Side-chain substitutions in a minibinder against a Pleosporales Tat pathway signal sequence protein

The target is a protein from the fungal order Pleosporales, annotated as a Tat pathway signal sequence; the chain shown may be a single domain. Its site combines a helical surface, bearing both nonpolar and acidic side chains, with neighbouring loops. The structures and binding outcomes below are all computer predictions, and none is measured.

Target sequence: MFFLAGRSSPKRCPETWFPSIGEHAPIDAVRFHGNLEYASPFKGPPSQEVDEAWDRIAPLGVISISEEAYGGLNASKHAVKVPPEAGTGYMAVFEGIHLVHCVRSLWETTYPTYYTAQHTMSIQNPAEWHAHLDHCADILRQKLMCDADAHLITYNWIKNHYAPKPNFNVQHQCRNYERLLDITAKQKIDGGKFENGWILRPLDRPVVEFDQPPFESDADG

Starting binder, 63 residues in three helices: SFEDMSDEEKAEYIAEKMLEVIEKMERGEASEEEMDALFDAVFYGPLNGKVMRRLNELMRERE

Modelled complex:
């Protein structure tokens, strides 16, 4: 609806993923809980309950997408397929879920006495640690600038404060994030190539490989 | 076998392996491959959140 009905968007970068999965995420009116003192299940101090809350909304959730869905993405022509022993289709993750994962990664750095594995990684391999977090911040910056949110934060007078205070409880029209989580759970790759937590390069067949992920979809390795 | 494990069992197995990598890193003994495997497991892999959470639990238990 947002990009399909009223905007006359260019066809070359459509939101074709939704047609490929057969549904649009509905848009709901949501008012943010923006007060600094709001007791969000995603705020510190961290705990098992907070960790579980983040786990629920920020799974990386690698899914298998069909050849048809892949063909509609204008993705690299050499995108990685699901290994034949684990299934069919192409490996993908919803960008929106990855962006929430990035928020979580940055937030956890503010609690190093609780997230001690992350703290150890930051000390013992700072170059790769900072490369990951710089990526998290930069991809969020790009997405936020791309969205160019024009909602307005207004101000209120607050008891015992001389200056106006921003009211972050702004109403938004939100897509259905829960639908993305549901699709991810249903299409998640499950299989034997994840033994070390990630799929490994096959040894029994050639692959097209790049020095780094290609910027252009038609690049050759 | 690993492929027959539940996601929770897989995450536990991976987290225990990654704890060994963390301990090697603390001693300056981790290889580049081991450090890459840790980062992939906790940030990029399909069980990353479960692995990271379990790894942090194991880290707290050793203290």
């Amino acid at each position: 609806m947002f990009f399909l009905a009223g905007r006359s968007s260019p066809k070359r970068c459509p939101e074709t993923w939704f047609p490929s999965i057969g549904e649009h995420a509905p848009i709901d009116a949501v008012r943010f809980h923006g007060n600094l003192e709001y007791a969000s299940p995603f705020k510190g101090p961290p705990s098992q309950e907070v960790d579980e809350a983040w786990d629920r909304i920020a799974p990386l959730g690698v899914i298998s997408i069909s050849e048809e869905a892949y063909g509609g993405l204008n993705a690299s022509k050499h995108a990685v397929k699901v290994p034949p022993e684990a299934g069919t289709g192409y490996m993908a993750v919803f960008e929106g879920i990855h962006l929430v994962h990035c928020v979580r990664s940055l937030w956890e750095t503010t609690y190093p006495t609780y997230y001690t594995a992350q703290h150890t990684m930051s000390i013992q391999n700072p170059a790769e640690w900072h490369a990951h977090l710089d990526h998290c911040a930069d991809i969020l910056r790009q997405k936020l600038m791309c969205d160019a949110d024009a909602h307005l934060i207004t101000y209120n007078w607050i008891k015992n404060h001389y200056a106006p205070k921003p009211n972050f409880n702004v109403q938004h029209q939100c897509r259905n994030y829960e639908r993305l989580l549901d699709i991810t759970a249903k299409q998640k790759i499950d299989g034997g190539k994840f033994e070390n937590g990630w799929i490994l390069r096959p040894l029994d067949r050639p692959v097209v490989e790049f020095d780094q992920p290609p910027f252009e979809s038609d690049a050759d390795g | 076998s690993f492929e027959d494990m539940s996601d929770e069992e897989k995450a536990e197995y991976i987290a225990e392996k990654m704890l060994e990598v963390i301990e090697k890193m603390e001693r300056g003994e981790a290889s580049e491959e081991e450090m890459d495997a840790l980062f992939d497991a906790v940030f990029y892999g399909p069980l990353n959140g479960k692995v990271m959470r379990r790894l942090n639990e194991l880290m707290r238990e050793r203290e």

Binder helix 2 faces target M121, W129 and H132, and helix 3 runs along target Y114 to Q118. Helix 1 and the binder's loops reach the target loop spanning F194 to W198. Each trial modifies the parent, meaning the best design so far. Residues belong to the binder unless labelled as the target's.

1. With I14L, S31T and M35Q, predicted binding improves greatly. In helix 2, Q35 hydrogen-bonds to target N125, which methionine merely rested against; an amide plausibly suits this polar partner. In helix 1, L14 trades contact with target G197 for a slight touch on target N196, while loop residue 31 has no stable contact in either form. The contributions cannot be separated, and all three substitutions carry forward.

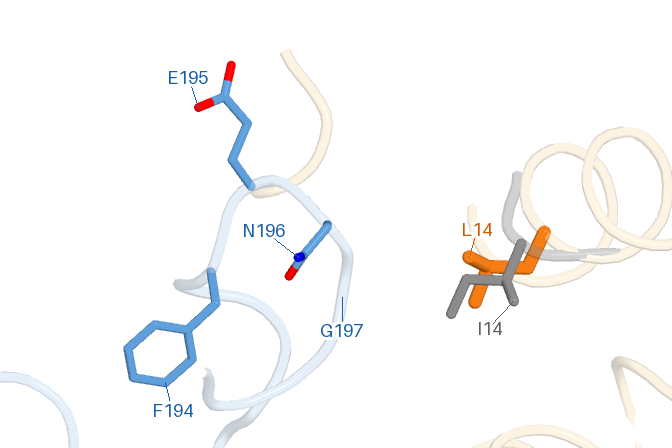
I14L beside target F194 to G197, with the old side chain in gray, the new one in orange and target residues in blue. Here and below, any dashes link polar atoms that lie close in one sampled model; the discussion ignores those that don't recur across predictions.

2. The D36Q, L38F, G49A variant is set against the parent, and its predicted binding is far inferior. Q36 removes a like-charge pairing with target E128, F38 still meets target M121, and A49 gains contact with target D55. However, F43 loses its contacts with target H101 and L133, suggesting that added bulk shifts helix 2.

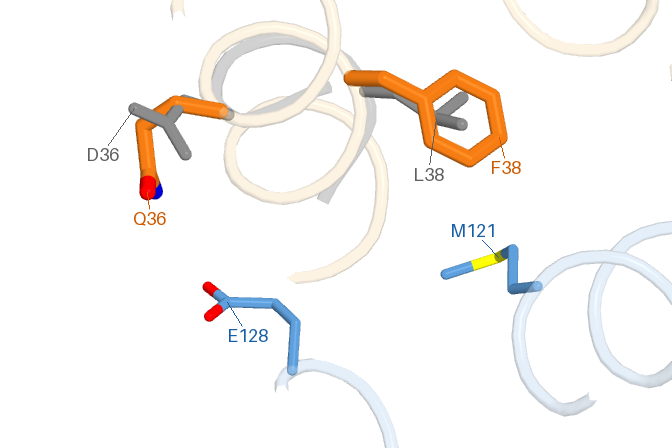
L38F and D36Q with target M121 and E128.

3. Of the parent and the D36S, F39H, R53F variant, the better predicted binder is the parent, by a wide margin. In helix 2, F39 lies among target M121, N125, E128, W129 and H132, whereas the smaller, polar histidine keeps only target E128 and H132. In helix 3, F53 meets target Q48 but forfeits the salt bridge to target D55. These losses probably outweigh any charge relief from S36.

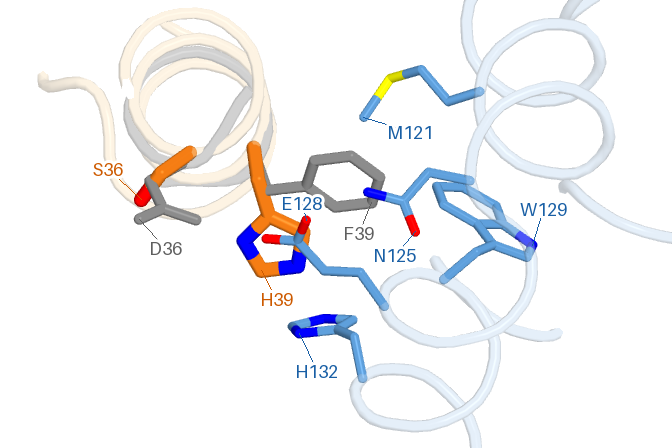
F39H and D36S with target M121, N125, E128, W129 and H132.

4. M59L is expected to weaken the complex greatly. In helix 3, M59 lies against target T116 and A117, but leucine reaches only the latter, and helix 1 loses contacts with target A117 and Q124. Methionine's long, flexible chain appears to fit where a branched one of similar size does not.

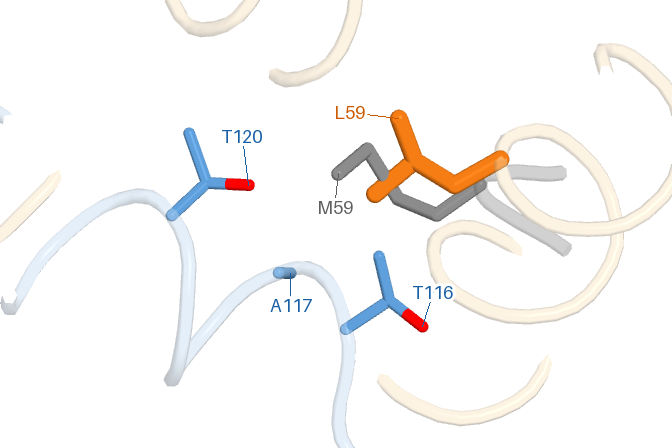
M59L with target T116, A117 and T120.

5. If L14I, L55M and R60L are made, the parent is predicted to remain much the better binder. I14 and M55 still contact target N196 and A117, respectively. In helix 3, L60 loses arginine's contact with target Y114 and its hydrogen bond to that residue's backbone. Leucine's side chain has no donor, a plausible cause that is not tested alone.

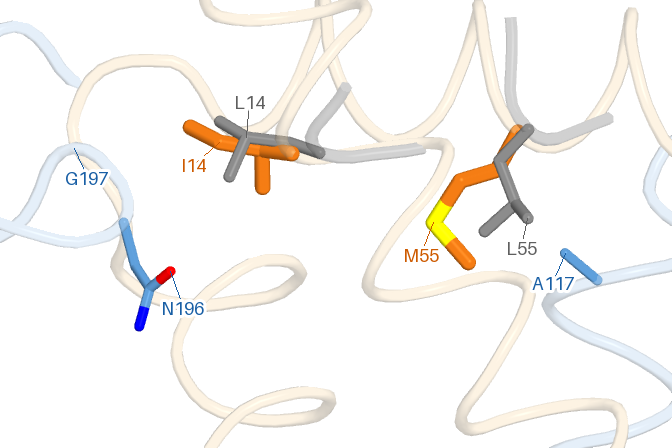
L14I and L55M with target A117, N196 and G197.

6. The F43Y, L55H, M59W variant looks like a large step backward in predicted binding. In the parent, F43 sits against target W129, H132 and L133, while L55 and M59 cover target A117. Extra polarity or bulk may disrupt these patches, but the variant cannot be placed reliably on the target, so its contacts are unknown.

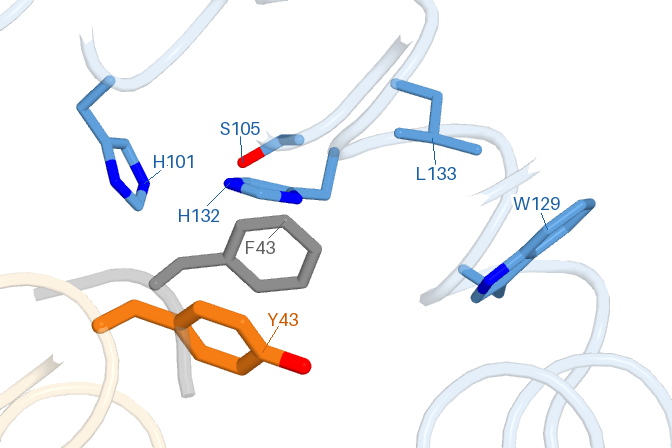
F43Y with target H101, S105, W129, H132 and L133.

7. With Q35E, predicted binding holds about steady. Glutamate preserves the hydrogen bond to target N125 while bringing a negative charge near target E128. The position seems to tolerate either polar partner, and Q35 stays.

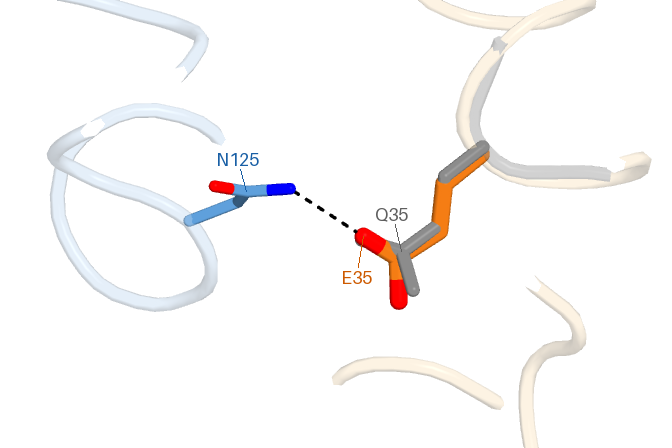
Q35E with target N125.

8. Set against the parent, the L47D variant shows superior predicted binding. L47, in the loop between helices 2 and 3, has no lasting target contact. Aspartate forms a salt bridge with target K188, and its backbone hydrogen-bonds to that of target P59. Charge pairing probably anchors the loop, and L47D carries forward.

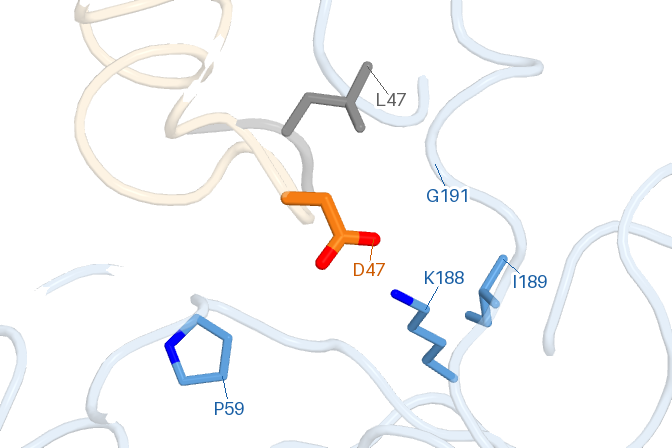
L47D with target P59, K188, I189 and G191.

9. Between the parent and the F39W, Y44H, L55F variant, the predictions strongly favor the parent. W39 exchanges target N125 for target H132, H44 in helix 2 loses target W198, and F55 stays on target A117. Helix 1 also sheds contacts with target A117, T120 and Q124, perhaps because the larger rings at 39 and 55 push it away.

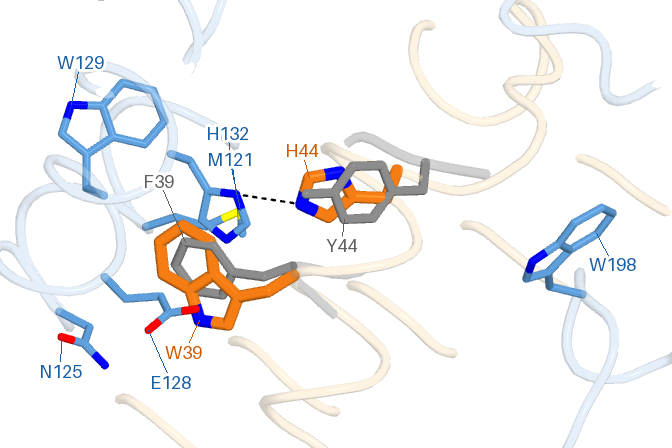
F39W and Y44H with target M121, N125, E128, W129, H132 and W198.

10. Together, M25H, L38N and P46V are expected to weaken the complex greatly. H25 in helix 1 and V46 in the loop gain hydrogen bonds to the backbone of target Q124 and G197, respectively. Yet N38 only grazes target M121, and V46 loses proline's contact with target F194. The new bonds apparently fail to repay the lost nonpolar packing.

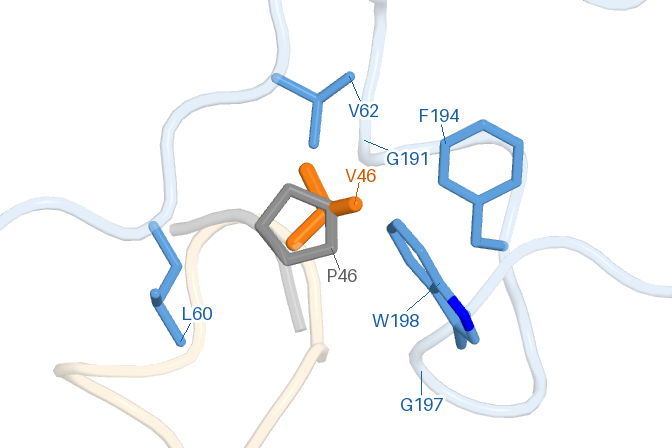
P46V with target L60, V62, G191, F194, G197 and W198.

11. If G45A is made, the parent is predicted to be roughly matched. This loop glycine only brushes target L60, G197 and W198, and alanine brushes just the first. Y44 loses contact with target W198 at no evident cost. G45 stays.

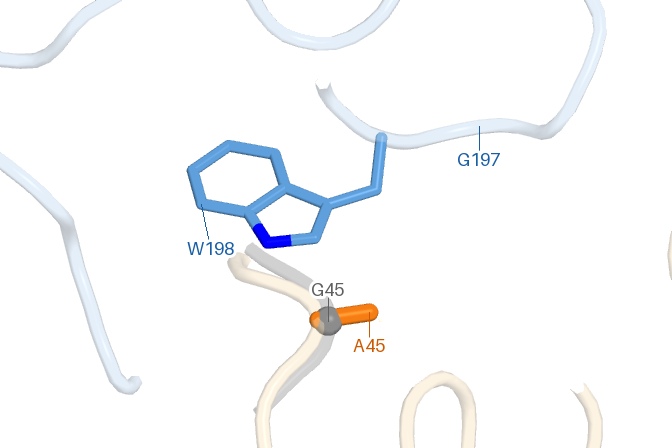
G45A with target G197 and W198.

12. The F2Y, D47Y, M59H variant looks like a step backward in predicted binding. Y2, in the N-terminal loop, hydrogen-bonds to the backbone of target G192, and H59 bonds to target T116 and T120. Y47 reaches the backbone of target N196 but gives up target K188 and P59. Losing that anchor may explain the decline, though replacing M59 could also contribute.

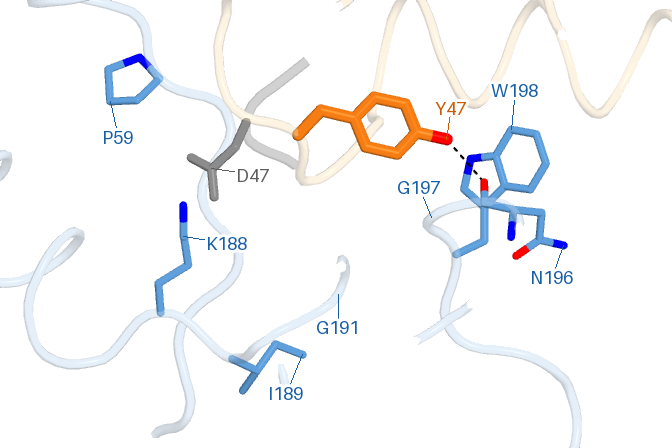
D47Y with target P59, K188, I189, G191 and N196 to W198.

13. With D36E, P46G and M52S, predicted binding weakens. Glycine loses proline's contacts with target F194 and W198 and may loosen the loop. Neither E36 nor S52 holds a target contact, but their predecessors offer little favorable contact, making position 46 the likeliest cause.

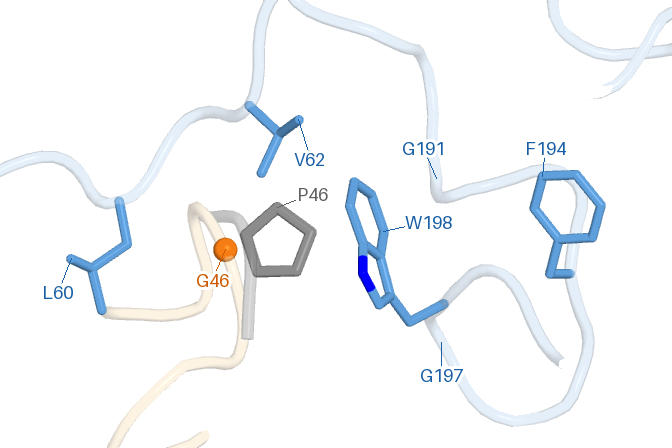
P46G with target L60, V62, G191, F194, G197 and W198.

14. The F2Y, P46I, R60W variant is compared with the parent, and its predicted binding is superior. I46 keeps target F194 and W198 and adds target V62, I189 and G191, apparently filling a nonpolar pocket more fully. W60 retains the hydrogen bond to the backbone of target Y114 and adds one to target T116, while Y2 bonds to the backbone of target G192. All three carry forward, with their separate effects unresolved.

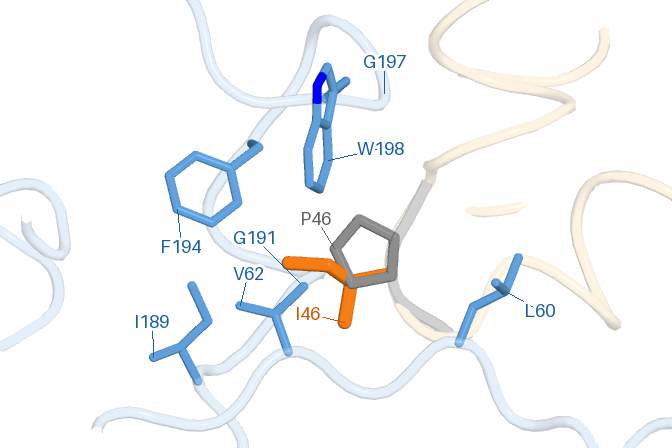
P46I with target L60, V62, G191, F194, G197 and W198.

15. Of the parent and the L55I variant, the better predicted binder is the parent. L55 rests against target A117, which isoleucine scarcely reaches; E26 and M59 also lose target Q124 and T120, respectively. Because the two side chains are isomers, the loss probably reflects shape, with branching next to the backbone suiting this helical position less well.

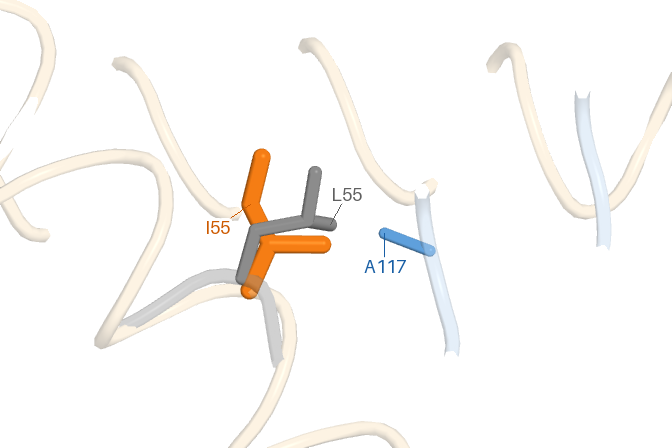
L55I with target A117.

16. The combination of F39Y, A41E and I46A is expected to weaken the complex greatly. Y39 gains hydrogen bonds to the backbone of target M121 and N125, but E41 in helix 2 loses alanine's contact with target G197. A46 gives up isoleucine's close packing, and Y2 and K10 lose their bonds to target G192. A looser hold on this target loop is the probable cause.

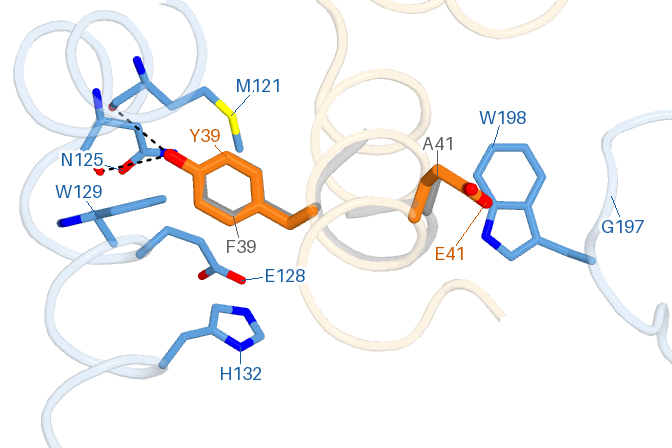
F39Y and A41E with target M121, N125, E128, W129, H132, G197 and W198.

The best design comes from trial 14. It carries F2Y, I14L, S31T, M35Q, P46I, L47D and R60W, and is predicted to bind far better than the starting binder.

Final sequence: SYEDMSDEEKAEYLAEKMLEVIEKMERGEATEEEQDALFDAVFYGIDNGKVMRRLNELMWERE

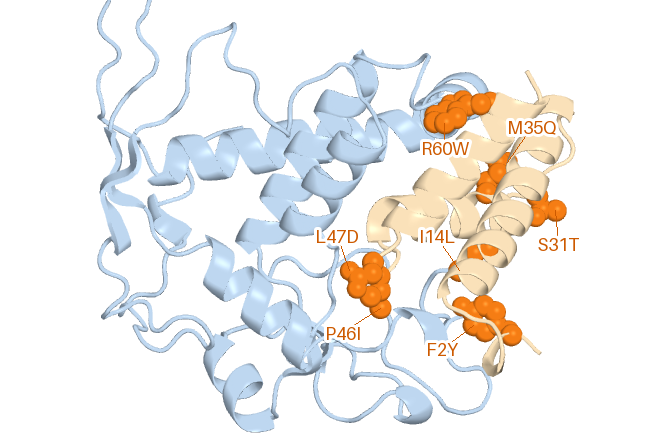
The final complex, with the target in pale blue, the binder in pale orange and side chains that differ from the start as orange spheres.

On the evidence of single substitutions, the predictions favor aspartate at 47 beside target K188, leucine at 55 against target A117, and methionine at 59 across target T116 and A117. Either glutamine or glutamate at 35 can partner target N125. Combined substitutions point, less certainly, to isoleucine at 46 for the pocket around target F194 and W198, and to a large hydrogen-bond donor at 60 for target Y114. They also support keeping the nonpolar L38, F39 and F43 against target M121, W129 and L133, and a positive R53 near target D51 and D55.

The predictions disfavor shrinking residue 46, altering the branching at 55 or 59, and combinations that add bulk or polarity to the nonpolar face of helix 2. Variants that gain hydrogen bonds while giving up close packing or the salt bridge to target K188 are consistently predicted to bind less well.